The surface that this binder covers, on a bacterial HIT family protein, combines a cluster of histidines, a hydrophobic patch around two phenylalanines, a lysine on a short helix, and several loops. The binder is a 65-residue minibinder that meets it with three strands and their adjoining loops. All the structures here are computed, so every effect on binding is a prediction, not a measurement.

Target sequence: MEGCHTCGLVVRRDRSEAQPWDQILRTPGVDVVHAYNTSLPGWIVIVTRRHLAAIDEMNDAEEAELGPLIRDVSVALKRAVQCAKTYVMQFAEAEGHSHVHFHIVPRAEDLPPENRSAKCFNYLGVDASEQLSDEAMNEVTATIREHLVATRAWVGRA

Starting binder: GVEVLRYRENGLWNFMILEVDDDGDVLRILKILAAKSPSREDAERVRAEALREAERLDRELRRRR

At the start, binder Glu3 forms a salt bridge with target Lys119, against which binder Leu5, Leu18 and Val26 also lie. Binder Leu5, Tyr7, Met16, Ile29 and Ile32 together cover target Phe91 and Phe121. Binder Glu9 hydrogen-bonds to target His101 and His103, and binder Asn10 to target Thr6 and His101. Each mutant is made from, and compared with, the current lead, which is initially this design.

The first mutant, Glu3Ile in the binder's first strand, gives a large predicted loss. Isoleucine has no charge with which to keep the salt bridge to target Lys119, and the model no longer places the binder reliably. The charge pair probably helps anchor this end of the strand.

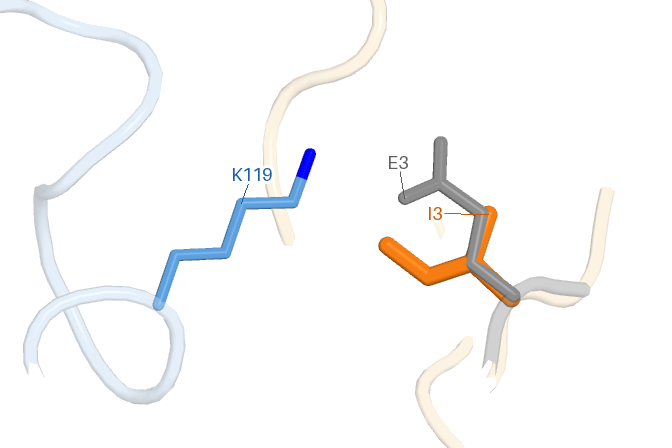
Glu3Ile is overlaid on the lead's pose near target Lys119, with the old side chain gray, the new one orange and target residues blue. These views use one predicted model apiece and draw its polar contacts as dashes; a bond that most other predictions lack is treated as absent in the text.

With Tyr7Leu, further along that strand, the modelled interface deteriorates sharply. The tyrosine rests against target Phe121, whereas the mutant has no dependable bound arrangement. Leucine is also hydrophobic, so the reach or flat shape of the ring may be what matters.

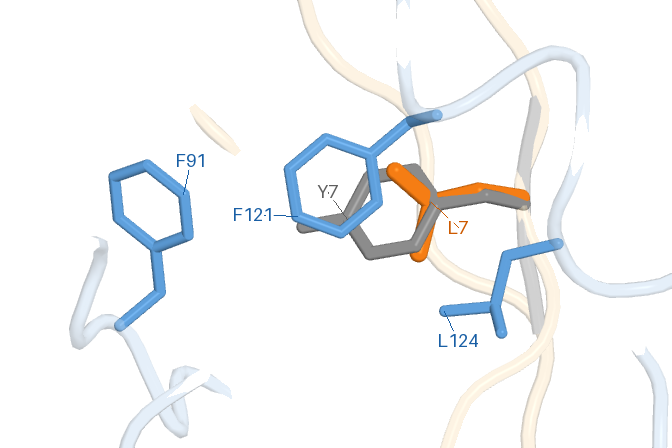
Tyr7Leu is overlaid on the lead's pose beside target Phe91, Phe121 and Leu124.

Combining Glu3Arg and Leu5Gly makes the design far less likely to bind, by the model, and leaves its placement uncertain. Arginine brings a like charge toward target Lys119, while glycine removes the side chain that covers target Lys119 and Phe121 and may loosen the strand. Either change could be responsible.

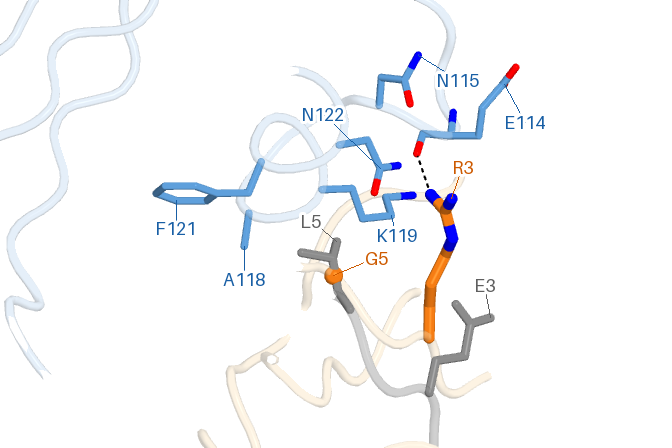
Glu3Arg and Leu5Gly appear with target residues including Lys119, Phe121 and Asn122.

For Tyr7Phe with Asn10Arg, the predicted effect is strongly negative. Phenylalanine keeps the ring that meets target Phe121 but lacks the hydroxyl. In the following loop, a long, positive arginine replaces the small amide bonded to target Thr6 and His101. No trustworthy complex emerges, and the two effects cannot be separated.

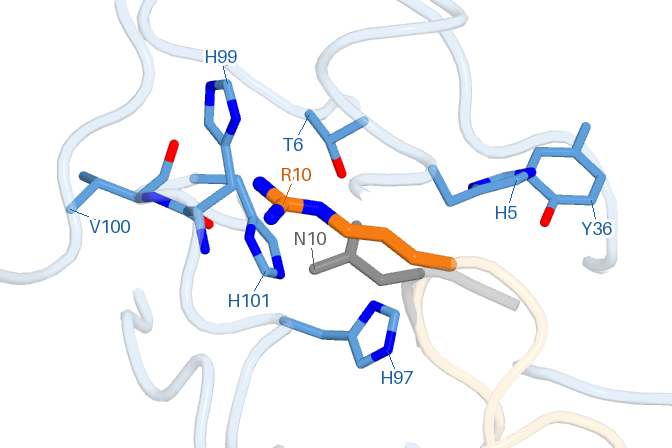
Asn10Arg is overlaid on the lead's pose among target residues including Thr6, Tyr36 and His101.

Glu9His, at the end of the first strand, brings a large predicted loss. The glutamate hydrogen-bonds to target His101 and His103, and with histidine the model cannot settle on a binding mode. A polar ring with different hydrogen-bonding geometry may be a poor partner for these two histidines.

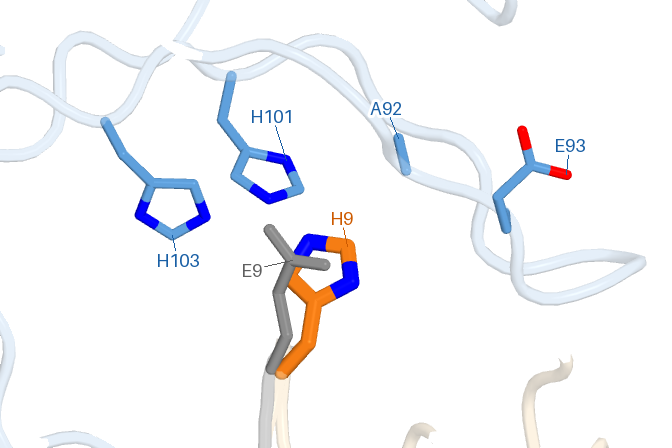
Glu9His is overlaid on the lead's pose near target Glu93, His101 and His103.

Ile29Glu, in the third strand, is less likely to bind, by the model. Isoleucine sits against target Phe91 and Ala118, both nonpolar. The mutant's position is uncertain, but burying a carboxylate there would presumably strip away its water without offering it a partner.

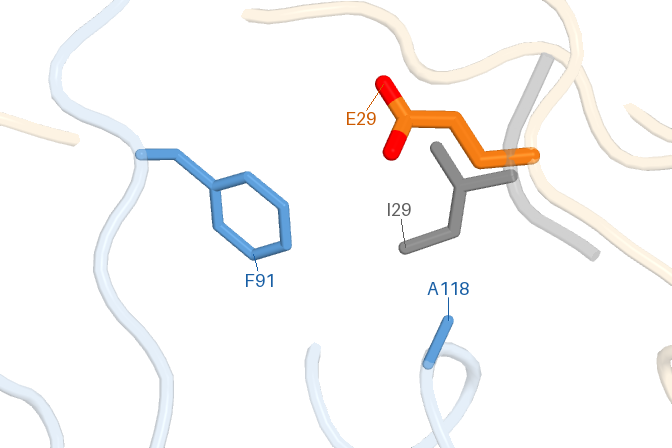
Ile29Glu is shown with target Phe91 and Ala118.

Arg8Asn, in the first strand, gives a predicted gain and becomes the current lead. Both residues only graze target Asn37, Leu124 and Gly125, so the contacts in this comparison do not explain the result.

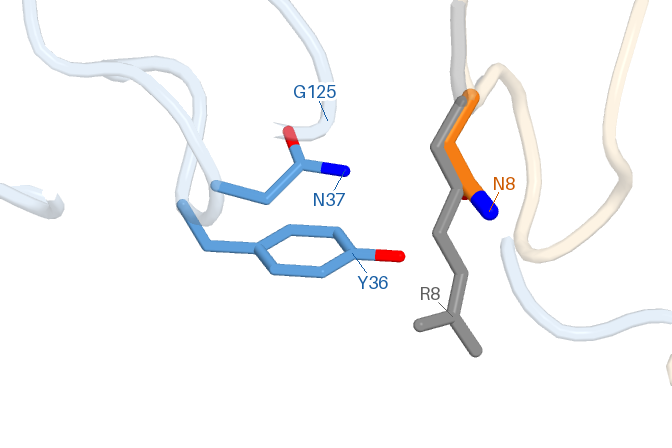
Arg8Asn is shown near target Tyr36, Asn37 and Gly125.

At the same position, Asn8Val has a negative predicted effect, so asparagine stays. Valine makes firmer contact with target Gly125, but its side chain cannot hydrogen-bond. A compact polar residue may suit these target loops better than either a branched hydrocarbon or a long arginine.

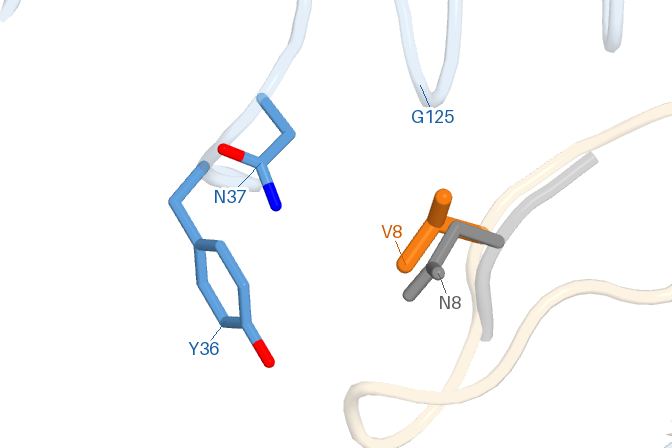
Asn8Val appears beside target Tyr36, Asn37 and Gly125.

When Arg6Met accompanies Met16Phe, the modelled interface deteriorates badly. Binder Arg6 only skims the target, while Met16, in the second strand, lies against target Phe91 and Phe121 in the starting complex. A rigid ring might not fit where flexible methionine does, but the mutant has no reliable placement and neither change is tested alone.

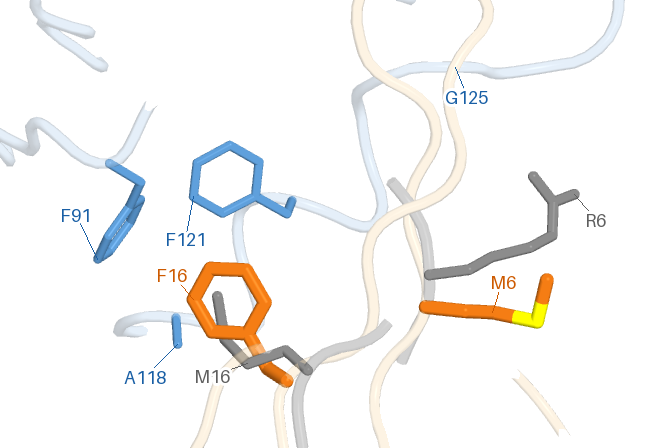
Arg6Met and Met16Phe are shown with target Phe91, Ala118, Phe121 and Gly125.

Ala35Met, in the loop after the third strand, produces a large predicted loss. The alanine has no consistent contact with the target, and the mutant's bound position is unresolved. Contacts offer no explanation, although extra bulk could disturb the loop's shape.

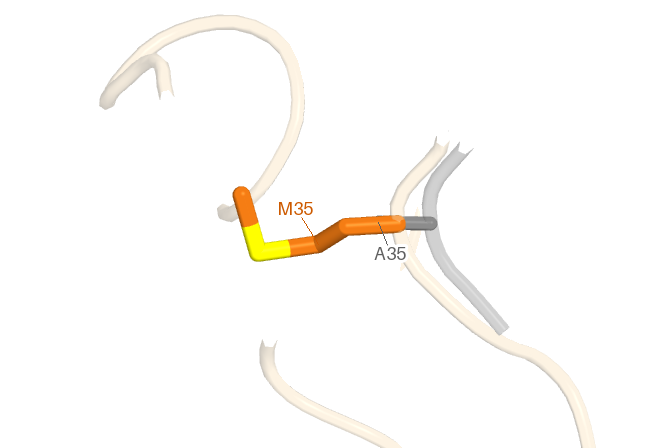
Ala35Met is shown with no target residue close enough to draw.

With Asn10Phe and Lys36Asn together, the modelled interface improves, and both changes enter the current lead. Binder Phe10 gives up the hydrogen bond to target Thr6, makes a backbone hydrogen bond with target His5, and nestles among target Leu9, Val33, Tyr36, Val45 and Val47. Binder Asn36 loses the lysine's salt bridge to target Glu95 and only brushes that loop. Nearby, binder Leu12 gains contact with target His5. Covering the nonpolar patch is a plausible benefit, but the gain belongs to the pair.

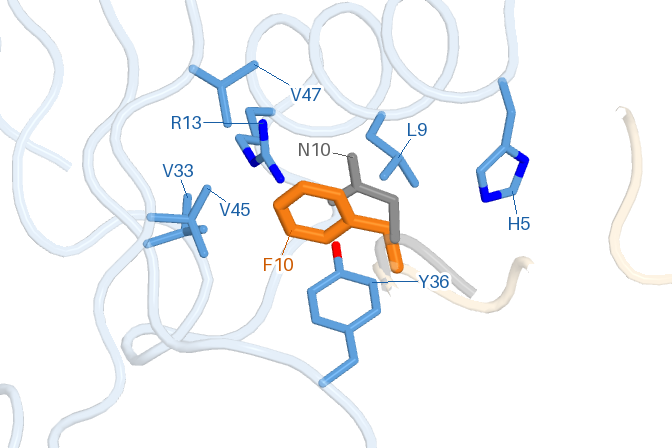
Asn10Phe is shown, with the old binder overlaid on the new pose, near target His5, Leu9, Val33, Tyr36, Val45 and Val47.

The third-strand mutant Ile32Trp is much less likely to bind, by the model. Tryptophan keeps the contact with target Phe91 and extends to Glu93 and Ala94. Target His97 gains a backbone hydrogen bond with binder Ala35 but loses its contact with binder Leu12. Touching more of the target is no guarantee of fit, and the bulky ring may shift the binder against this loop.

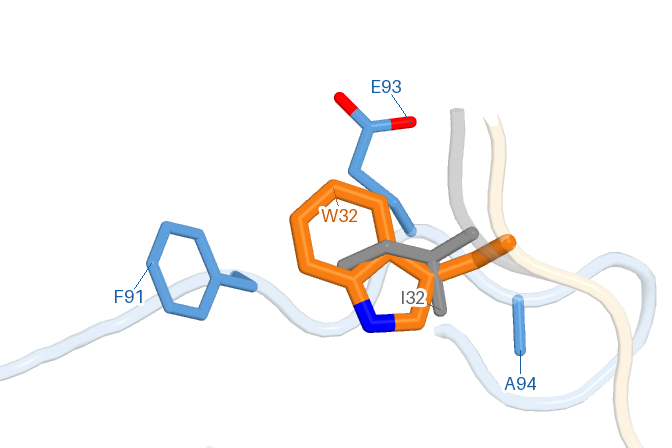
Ile32Trp is shown with target Phe91, Glu93 and Ala94.

Two residues along, Ala34Ile has a strongly negative predicted effect. Alanine lies against target His97, whereas isoleucine meets target Glu93 and Ala94. Elsewhere, binder Asn8 loses a hydrogen bond that it makes to target Asn37 in the current lead, and binder Phe10 loses its contacts with target His5 and Val33. This suggests that added bulk here unseats distant parts of the interface.

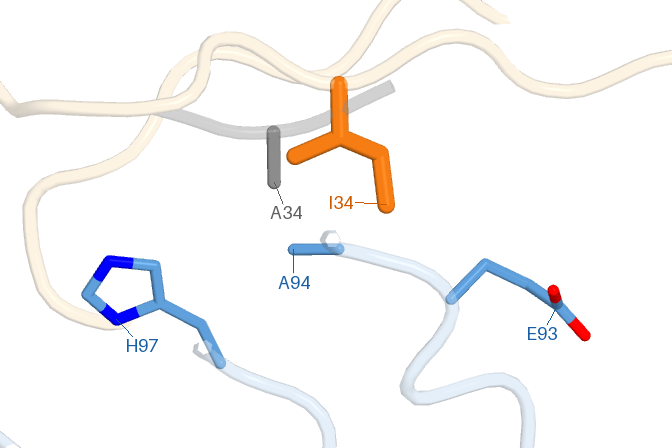
Ala34Ile appears with target Glu93, Ala94 and His97.

Glu9Phe with Asn14His yields a predicted gain, and both are carried forward. Binder position 9 trades hydrogen bonds to target His97, His101 and His103 for a ring that lies against target Val45, His101, His103 and Leu124. Histidines can be good partners for an aromatic ring, and the nonpolar neighbours may explain why phenylalanine is accepted where histidine is not. Binder position 14, in the second strand, only grazes target His97 before and after. New hydrogen bonds also link binder Phe10 to target Tyr36, and binder Ala35 and Asn36 to target His97. Each change's share of the gain is unknown.

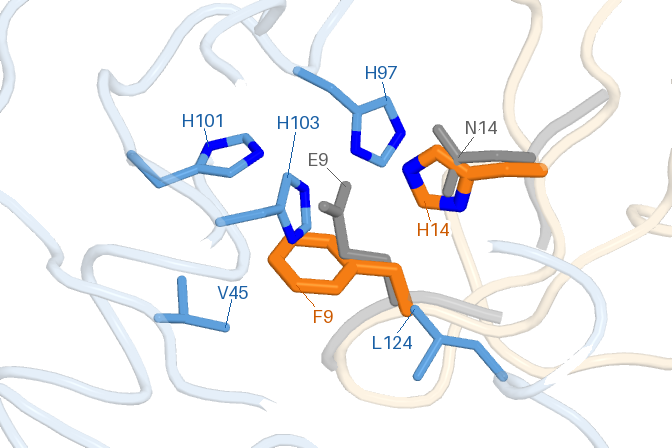
Glu9Phe and Asn14His are shown with target Val45, His97, His101, His103 and Leu124.

Phe10Glu is more likely to bind, by the model, and becomes the current lead. Glutamate gives up the ring's packing against target Val33, Tyr36, Val45 and Val47, but still touches target Leu9 and keeps the backbone hydrogen bonds with target His5 and Tyr36. It also hydrogen-bonds to target Thr6, as the starting asparagine does. Binder Gly11 adds a backbone bond to target Tyr36, while binder Leu12 leaves target His97. The added polar bonds appear to outweigh the lost packing.

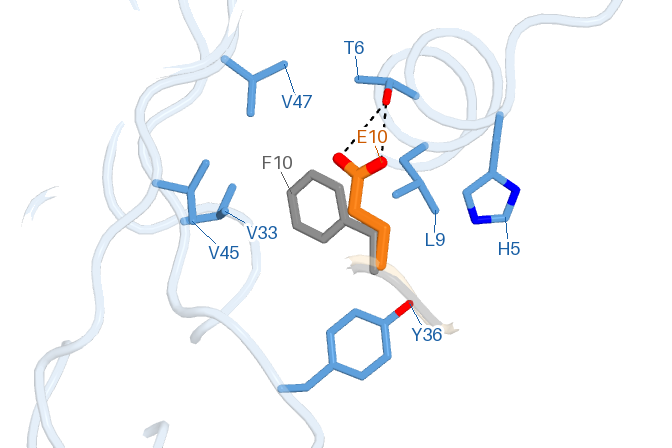
Phe10Glu is shown among target residues including His5, Thr6, Leu9 and Tyr36.

His14Ala results in a predicted loss. The histidine has only a glancing contact with target His97, and alanine has no lasting contact at all. Binder Glu10 and Gly11 both lose their backbone bonds to target Tyr36, so the histidine may help indirectly, by supporting the shape of their loop.

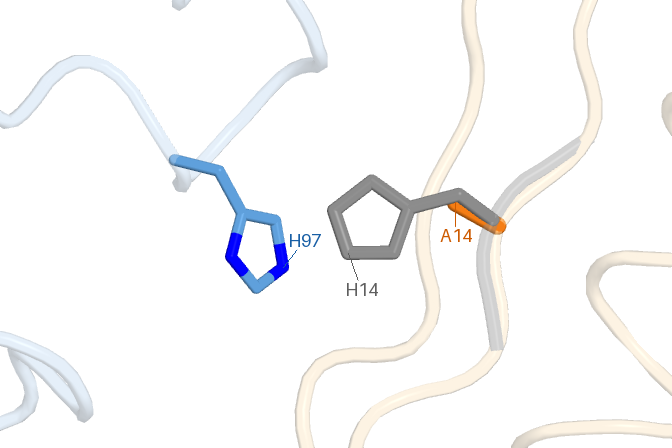
His14Ala appears beside target His97.

With Ile32Val and Asn36Asp, the modelled interface deteriorates. The shorter valine touches target Ala94 in place of Phe91 and Glu93, while aspartate keeps the hydrogen bond to target His97. Binder Leu5 loses contact with target Asn122, and the backbone bonds to target Tyr36 disappear. The cause could be poorer packing, a new negative charge near target Glu95, or both.

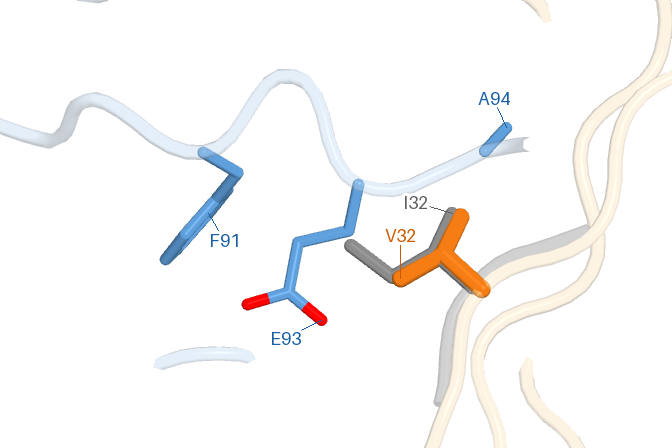
Ile32Val is shown with target Phe91, Glu93 and Ala94.

The predicted effect of Leu5Met with Glu10Phe is negative. Methionine touches target Lys119, Phe121 and Asn122 just as leucine does. Phenylalanine returns to the target's valines and surrenders the bond to target Thr6. That reverses an earlier favorable single change, so it probably contributes, while the effect of methionine remains unknown.

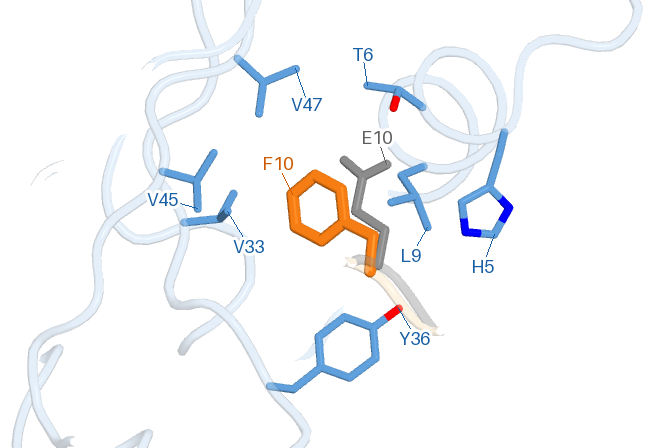
Glu10Phe appears among target residues including Thr6, Val33, Tyr36, Val45 and Val47.

Ala34Arg leaves the design less likely to bind, by the model. Despite its length, arginine hardly reaches target His97, against which alanine sits closely, and binder Ala35 loses its backbone bond to that histidine. As with isoleucine, a larger side chain seems to prevent a close fit.

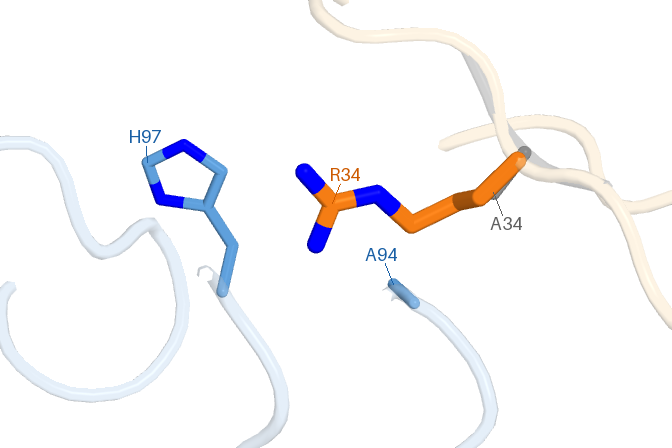
Ala34Arg is shown near target Ala94 and His97.

The best design overall is the lead produced by Phe10Glu. Relative to the start it carries Arg8Asn, Glu9Phe, Asn10Glu, Asn14His and Lys36Asn, which together give a large predicted gain and a confidently modelled interface.

Final binder: GVEVLRYNFEGLWHFMILEVDDDGDVLRILKILAANSPSREDAERVRAEALREAERLDRELRRRR

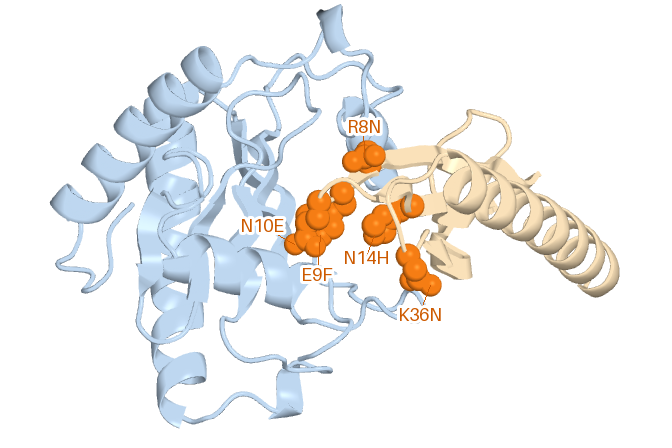
The final complex shows the target in pale blue and the binder in pale orange, with side chains that differ from the start as orange spheres.

Against this target, the predictions favor an acidic residue at binder position 3 to pair with target Lys119, beside a hydrophobic face over target Phe91, Ala118 and Phe121. Binder Leu5, Tyr7, Met16, Ile29 and Ile32 supply that face, with single changes supporting tyrosine at 7 and isoleucine at 29 and 32.

Around the binder's first loop, they favor a small amide at 8, which in the final model hydrogen-bonds to target Asn37 and pairs its backbone with target Leu124. They also favor glutamate at 10, bonded to target Thr6, with backbone bonds from that loop to target His5 and Tyr36. Phenylalanine at 9, against target Val45, His101 and His103, is favored in combination with histidine at 14. Beside target His97, the preferred arrangement is alanine at binder positions 34 and 35 and a hydrogen-bonding asparagine at 36, though the last is never tested alone.

The predictions argue against removing the charge at binder position 3, adding one at 29, replacing the ring at 7 with leucine, placing valine at 8 or histidine at 9, trimming 14 to alanine, and adding bulk at 32, 34 or 35.